Researcher: The target is an anti-sigma factor antagonist from Armatimonadota, possibly just one domain of it: MTLKTRKIDEVMIVGVPGPNLDISSSDAFKIAMAPILASDRKVVLDLGDVEFMDSSALGSFLTCLRQLNAAGGDMKLCRMRKTIRNLFELVRMHRVFEILDTADEAAASFR

The starting binder is a nanobody, numbered sequentially along its chain rather than by an antibody scheme: QVQLQESGGGLVQPGGSLRLSCAASGTGVRLYAMGWYRQAPGKERELVASIYVRDDTEYAESVEGRFTISRDNVKNTLYLQMNSLKPEDTAMYYCRDDLRDSWGQGTQVTVSS

The predicted pose of the binder on its target:
Amino acid sequence: MTLKTRKIDEVMIVGVPGPNLDISSSDAFKIAMAPILASDRKVVLDLGDVEFMDSSALGSFLTCLRQLNAAGGDMKLCRMRKTIRNLFELVRMHRVFEILDTADEAAASFR
Amino acid sequence: QVQLQESGGGLVQPGGSLRLSCAASGTGVRLYAMGWYRQAPGKERELVASIYVRDDTEYAESVEGRFTISRDNVKNTLYLQMNSLKPEDTAMYYCRDDLRDSWGQGTQVTVSS
């Protein structure tokens, strides 16, 4: 899995490839995230290309957040499609993750 | 690993007030989804109040309008302001970090005349 990365100021913006992020790709996602979690403390996942997620993908996001939090960092989400936002609200993940409309807004929220 | 320590419990008369605190310590501590729970003798532990990542809150019906959950993200401290206390509020009160599934040791609140 290849993640598209860029920085806005000191915030690492990580583009998650779609359309599916599920049990078949969640291990590859965690492996690809590992160097980013090792080097950066302010991380944003851009989900604009993601059309489907399952419980394994949600678990992977929680694992990433826990790792960042242990290192004094944080992870936020942006550009979430409505179907994914509805899933997050159904399973109450919007209570844990801050979700913003754009990468710029998400990066600004770290200030 | 986060450690949670509650304080502020005590003995209070009906109608009185108490403010509970939950100090979070440890490497990389940030407060996201947190909650206050209580357990009275012989009863199951129940949720009292929750506060989420954008500061939206939820309350048990039995405490709504009387209790207020809040937090200080600079001090990494969770609070529960308890007003108009009743004898049925008597319990051990615990804070919980939902992200880490971590619990404090609890602080006793006793409401009696």

Where does it sit?

Modeller: The site combines the target's helical residues Leu62, Leu65, Arg66, Asn69, Ala70, His94, Arg95 and Val96 with strand residue Asp74 and loop residues Gly73, Arg92, Phe97 and Glu98. The nanobody's CDR1 reaches Leu65, Asn69 and Asp74, CDR2 lies along Arg95, and CDR3 meets Leu65, Arg66 and Asn69. All structures and changes in binding here come from computation, unconfirmed by measurement.

Researcher: Each mutation is in the nanobody, and each mutant is compared with the working design, the best so far. What do V29S in CDR1 and L99I in CDR3 do?

Modeller: Together they are expected to reduce affinity. Val29 has no lasting contact, whereas Leu99 rests against the target's Leu65 and Arg66, its backbone hydrogen-bonding to Arg66. The mutant cannot be placed reliably, and either mutation could be responsible.

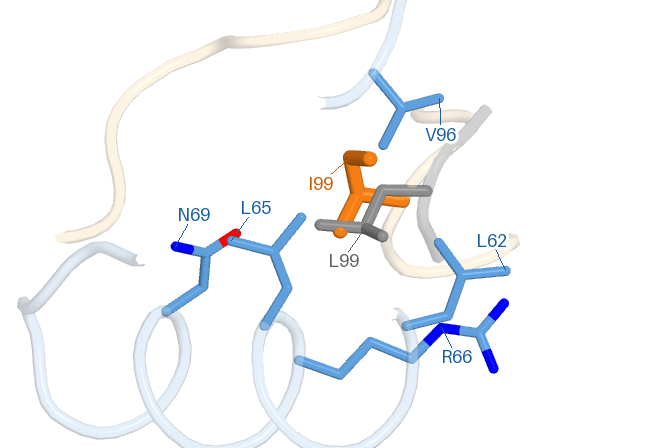
L99I near the target's Leu65 and Arg66, with the old side chain gray, the new one orange and target residues blue. Only one of the repeated predictions is pictured each time, with dashes for its possible hydrogen bonds; the text counts only contacts that most of the models share.

Researcher: What about E58W in CDR2?

Modeller: It is expected to reduce affinity. Glu58 forms a salt bridge with the target's Arg95, which bulky, neutral tryptophan cannot supply. Lost charge or added size may explain why the mutant's position is uncertain.

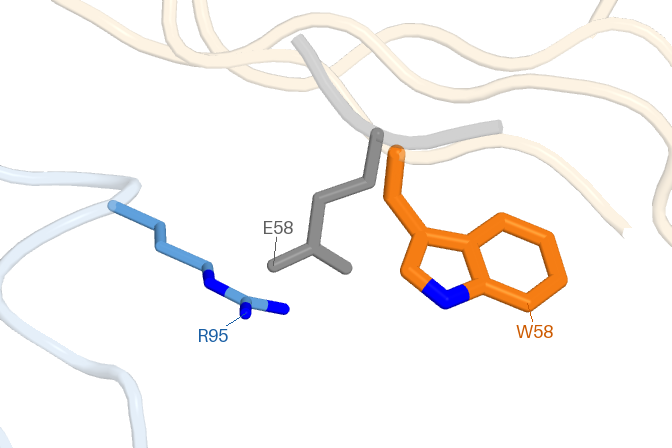
E58W beside the target's Arg95.

Researcher: And L99I alone?

Modeller: Affinity is expected to fall, and no dependable binding mode emerges. Isoleucine is as hydrophobic as leucine but branches closer to the backbone, so the fit against the target's Leu65 and Arg66 probably depends on shape.

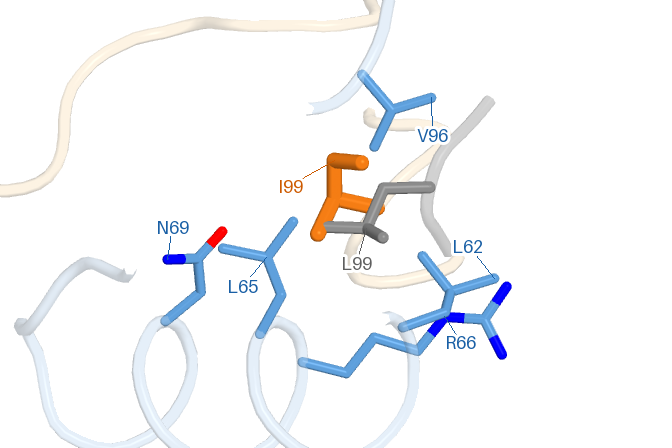
L99I with the target's Leu62, Leu65 and Arg66.

Researcher: How does T27W in CDR1 fare with L99D?

Modeller: The prediction is reduced affinity, with the placement unresolved. Thr27 only grazes the target's Asn69 and Ala70. Aspartate at 99 would put a charge against the target's nonpolar Leu65, a plausible cost, though the tryptophan may contribute.

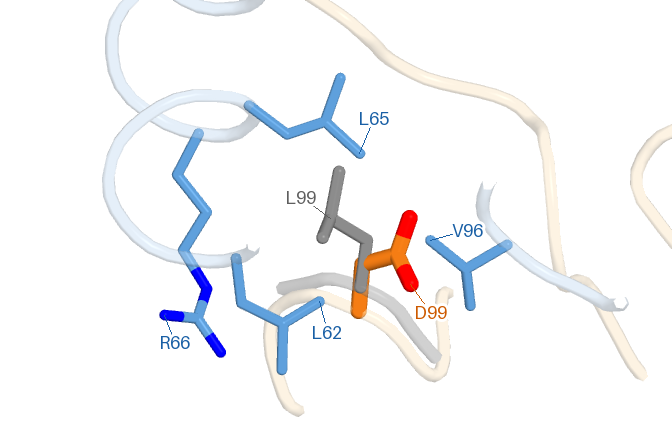
L99D, overlaid on the working design's pose, near the target's Leu65 and Arg66.

Researcher: What happens with R30I in CDR1?

Modeller: That is expected to reduce affinity. Arg30 lies against the target's Asp74 and pairs with its charge. Isoleucine is shorter and neutral, which may be why the mutant finds no clear position.

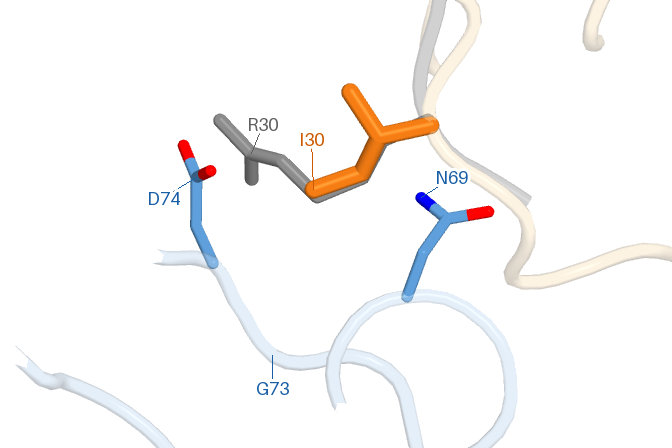
R30I near the target's Asn69, Gly73 and Asp74.

Researcher: Take Y32F in CDR1 with V53F in CDR2.

Modeller: Lower affinity is expected, and the docking is uncertain. Tyr32 covers the target's Leu65, Asn69 and Asp74, hydrogen-bonding to the last. Val53 nestles against the target's Arg95, Val96 and Glu98, with a backbone-to-backbone hydrogen bond to Arg95. Phenylalanine removes a hydroxyl at 32 and adds bulk at 53, and their effects cannot be separated.

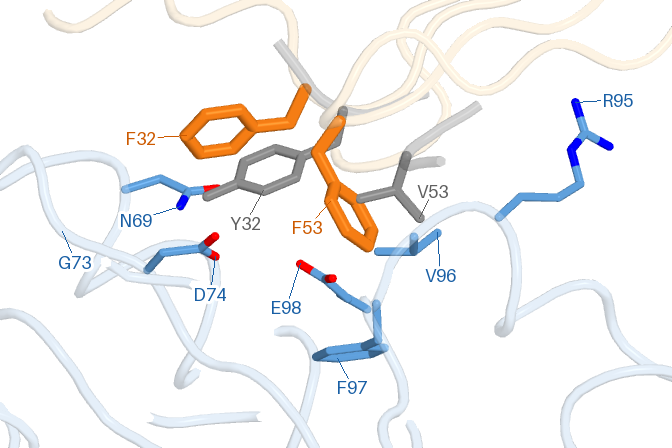
Y32F and V53F with the target's Asn69, Asp74, Arg95 and Val96.

Researcher: What about Y52R in CDR2 with R100K in CDR3?

Modeller: This pair is expected to reduce affinity. Tyr52 leans on the target's Arg95 and hydrogen-bonds to it, while Arg100 hydrogen-bonds to the target's Asn69. No reliable complex is predicted. Arginine at 52 might repel Arg95, but the pair cannot establish that.

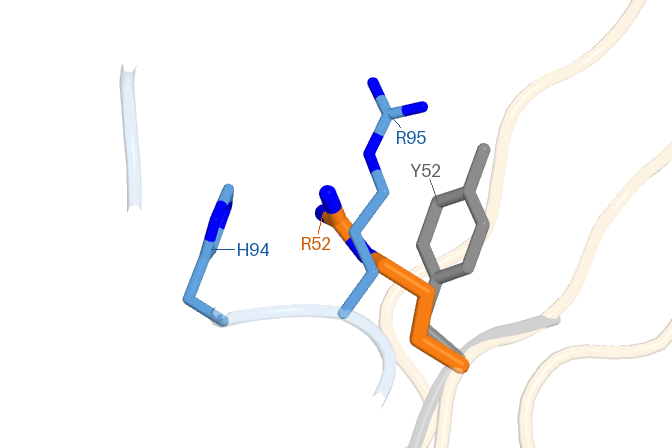
Y52R, overlaid on the working design's pose, beside the target's His94 and Arg95.

Researcher: And R100K by itself?

Modeller: It is expected to enhance affinity, so it enters the working design. Lysine keeps the positive charge and the hydrogen bond to the target's Asn69, so the contacts don't explain the gain. The result does point to Y52R as the previous mutant's liability.

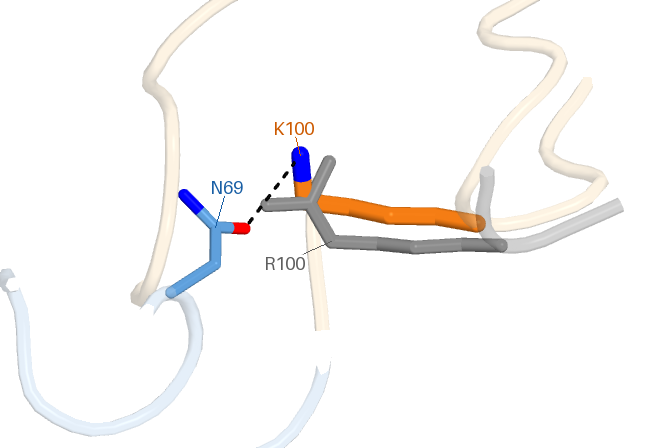
R100K beside the target's Asn69.

Researcher: What comes of Y32M with Y52D?

Modeller: Enhanced affinity is expected, and both are carried forward. Met32 still touches the target's Leu65 and Asn69 but gives up Asp74. Asp52 stays against Arg95 without tyrosine's hydrogen bond.

The target's Arg95 also changes partners: it loses the binder's Glu58 but gains packing from Ala33, a hydrogen bond from Ser50 and a salt bridge from Asp98. The binder's Arg30 no longer packs against Asp74. Better enclosure of Arg95 may outweigh the losses, though neither mutation can be credited alone.

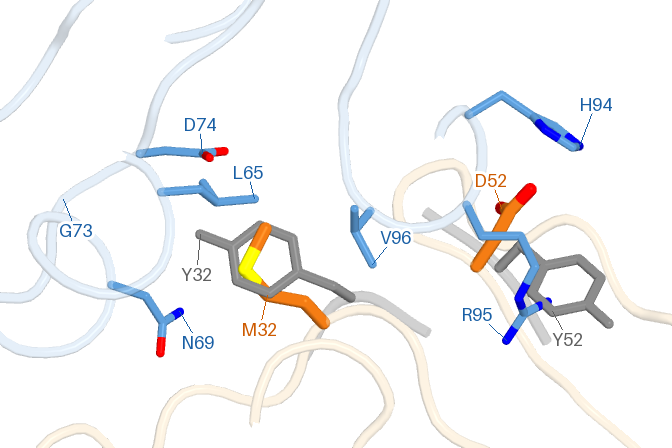
Y32M and Y52D with the target's Leu65, Asn69, Asp74 and Arg95.

Researcher: How about S50K in CDR2 with L99M?

Modeller: They are expected to reduce affinity sharply, leaving no trustworthy placement. Lysine would replace Ser50's hydrogen bond to the target's Arg95 with a like charge. Methionine reshapes a side chain that now fits against the target's Leu65, Arg66 and Asn69. Either could hurt.

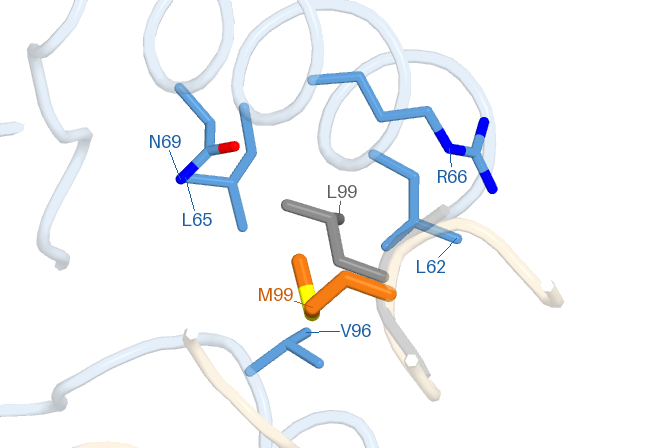
L99M, overlaid on the working design's pose, near the target's Leu65, Arg66 and Asn69.

Researcher: What do G28L in CDR1 and D52T do?

Modeller: A large reduction in affinity is expected, with the binding mode undefined. Gly28 merely brushes the target's Asn69 and Ala70, but leucine could crowd them or restrict the loop. Threonine removes a negative charge beside the target's Arg95. The cause could lie at either position.

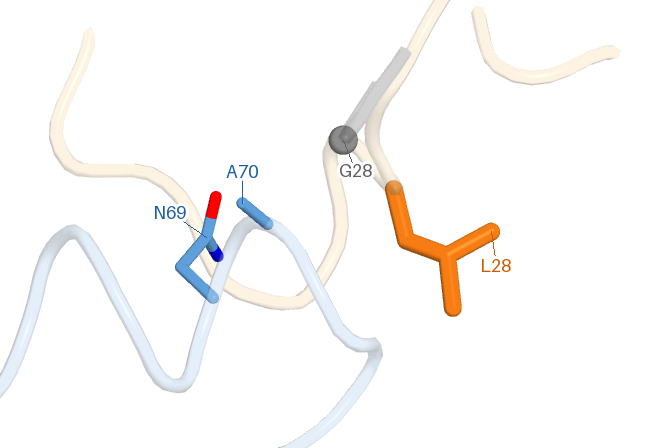
G28L, overlaid on the working design's pose, near the target's Asn69 and Ala70.

Researcher: And A33E in CDR1?

Modeller: It is expected to reduce affinity greatly. Ala33 tucks against the target's Arg95 and Val96, and the glutamate mutant has no convincing fit. An acid near arginine sounds attractive, but this spot probably lacks room for a long, charged side chain.

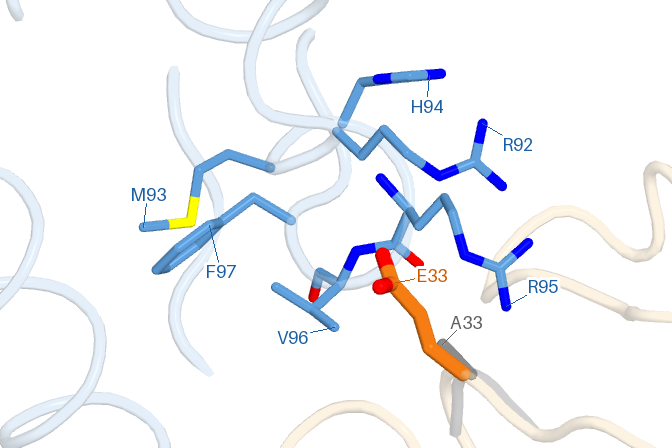
A33E, overlaid on the working design's pose, near the target's Arg92, Arg95 and Val96.

Researcher: What about G28S with I51Y in CDR2?

Modeller: Affinity is expected to drop steeply, and the placement is uncertain. Gly28 has only glancing contact with the target's Asn69 and Ala70, as Ile51 does with Arg95. Those contacts explain little, though altered loop shapes are a possibility.

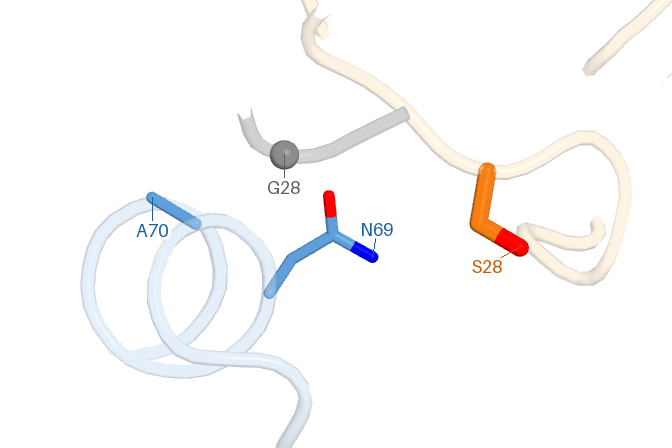
G28S, overlaid on the working design's pose, near the target's Asn69 and Ala70.

Researcher: How does S50E fare?

Modeller: It is expected to enhance affinity and joins the working design. Serine offers a hydrogen bond to the target's Arg95. Glutamate lies against that residue and forms salt bridges with both Arg92 and Arg95. Its reach and negative charge appear well matched to this basic patch.

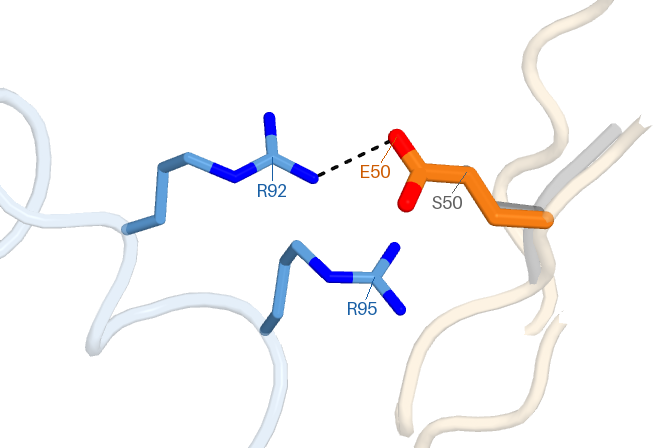
S50E with the target's Arg92 and Arg95.

Researcher: And D98W in CDR3?

Modeller: Here affinity is expected to decline. The binder's Asp98 forms a salt bridge with the target's Arg95, whereas tryptophan makes no sustained contact. Elsewhere, the binder's Asp52 and Glu58 gain salt bridges to Arg95 and Arg92 respectively, and Val53 reaches the target's Phe97. These apparently do not compensate, especially as the binder's Arg30 loses its bridge to Asp74 and Ala33 its packing against Arg95.

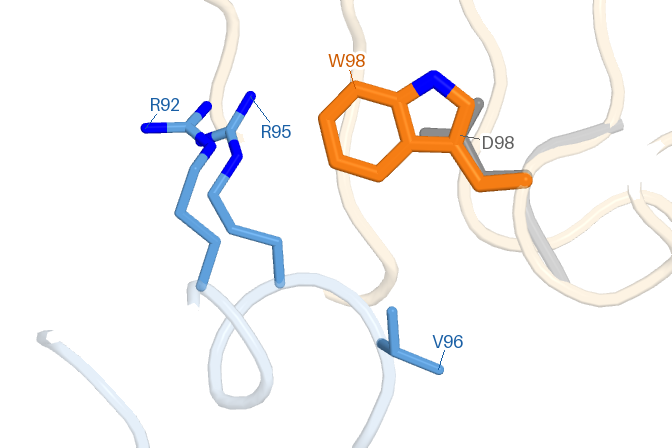
D98W near the target's Arg92, Arg95 and Val96.

Researcher: What happens with R30L and K100L?

Modeller: The pair is expected to reduce affinity substantially, with no settled position on the target. Arg30 bridges to the target's Asp74, and both its backbone and Lys100 hydrogen-bond to the target's Asn69. Leucine side chains offer neither charge nor hydrogen bonds, a likely mismatch for this polar edge, although each mutation's share is unknown.

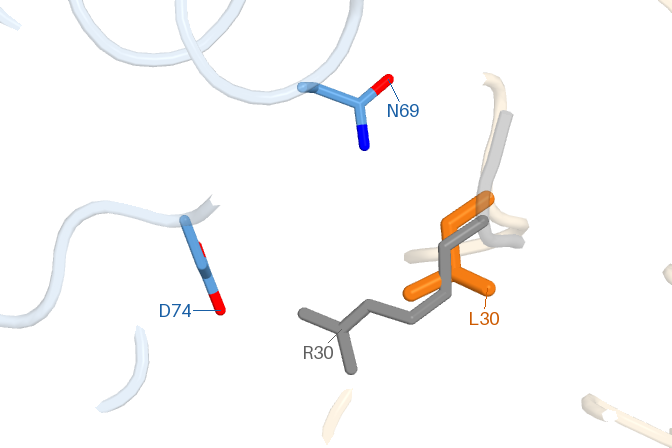
R30L, overlaid on the working design's pose, near the target's Asn69 and Asp74.

Researcher: What about E50N?

Modeller: Much lower affinity is expected, and the complex becomes uncertain. Asparagine is polar, but shorter and neutral, so it cannot reproduce Glu50's salt bridges to the target's Arg92 and Arg95. That suggests charge and reach matter here beyond polarity alone.

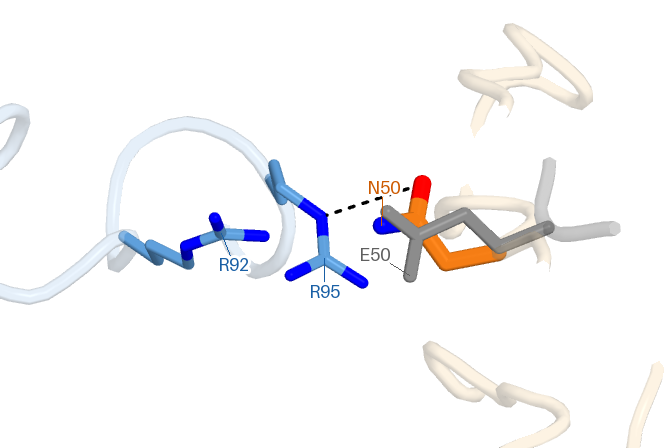
E50N beside the target's Arg92 and Arg95.

Researcher: And M32Y with D98E?

Modeller: They are expected to enhance affinity, and both are kept. Met32 by now touches only the target's Asn69, whereas tyrosine spans Leu65, Asn69, Asp74 and Val96 and restores the hydrogen bond to Asp74. The binder's Glu98 keeps the salt bridge to Arg95 and, being longer, also lies against it. The target's Asn69 loses its hydrogen bond to the Arg30 backbone and its packing with Leu99. Broader coverage plausibly outweighs that, but the gain belongs to the pair.

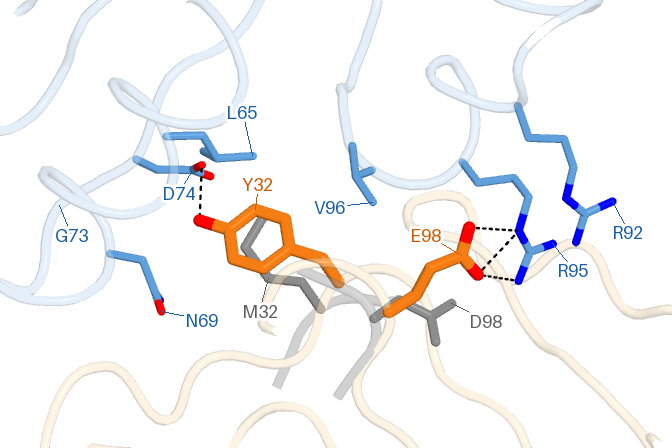
M32Y and D98E with the target's Leu65, Asp74, Arg95 and Val96.

Researcher: Which design is best overall?

Modeller: That last mutant, which differs from the start by S50E, Y52D, D98E and R100K, with Tyr32 restored. It is expected to have far higher affinity than the start, and its interface is predicted with confidence.

Its sequence is: QVQLQESGGGLVQPGGSLRLSCAASGTGVRLYAMGWYRQAPGKERELVAEIDVRDDTEYAESVEGRFTISRDNVKNTLYLQMNSLKPEDTAMYYCRDELKDSWGQGTQVTVSS

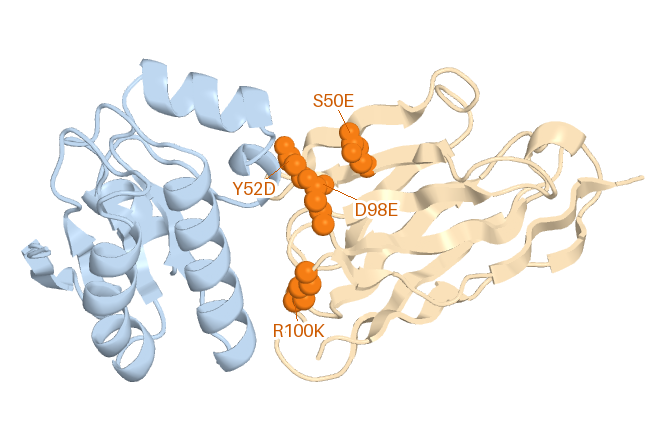
The final complex, with the target pale blue, the binder pale orange and side chains that differ from the start as orange spheres.

Researcher: What does this target want from a binder?

Modeller: The predictions favor surrounding the target's Arg95 with well-placed acids. The binder's Glu50 bridges to both Arg92 and Arg95, its Glu98 bridges to Arg95, and Asp52 lies alongside, though only Glu50's benefit is shown in isolation. Small Ala33 and compact Val53 fit closely there, and the backbones of Ile51 and Val53 add hydrogen bonds to Arg95.

Across the rest of the site, the predictions favor Arg30 and Tyr32 facing the target's Asp74, Leu99 against its Leu65 and Arg66, and lysine over arginine at 100 for its Asn69.

They argue against a neutral replacement for Glu50, tryptophan at 58 or 98, glutamate at 33, a hydrophobic residue at 30 and even isoleucine at 99. Positive charge at 50 or 52 and replacements for Gly28 also look unfavorable, although that evidence comes only from paired mutations.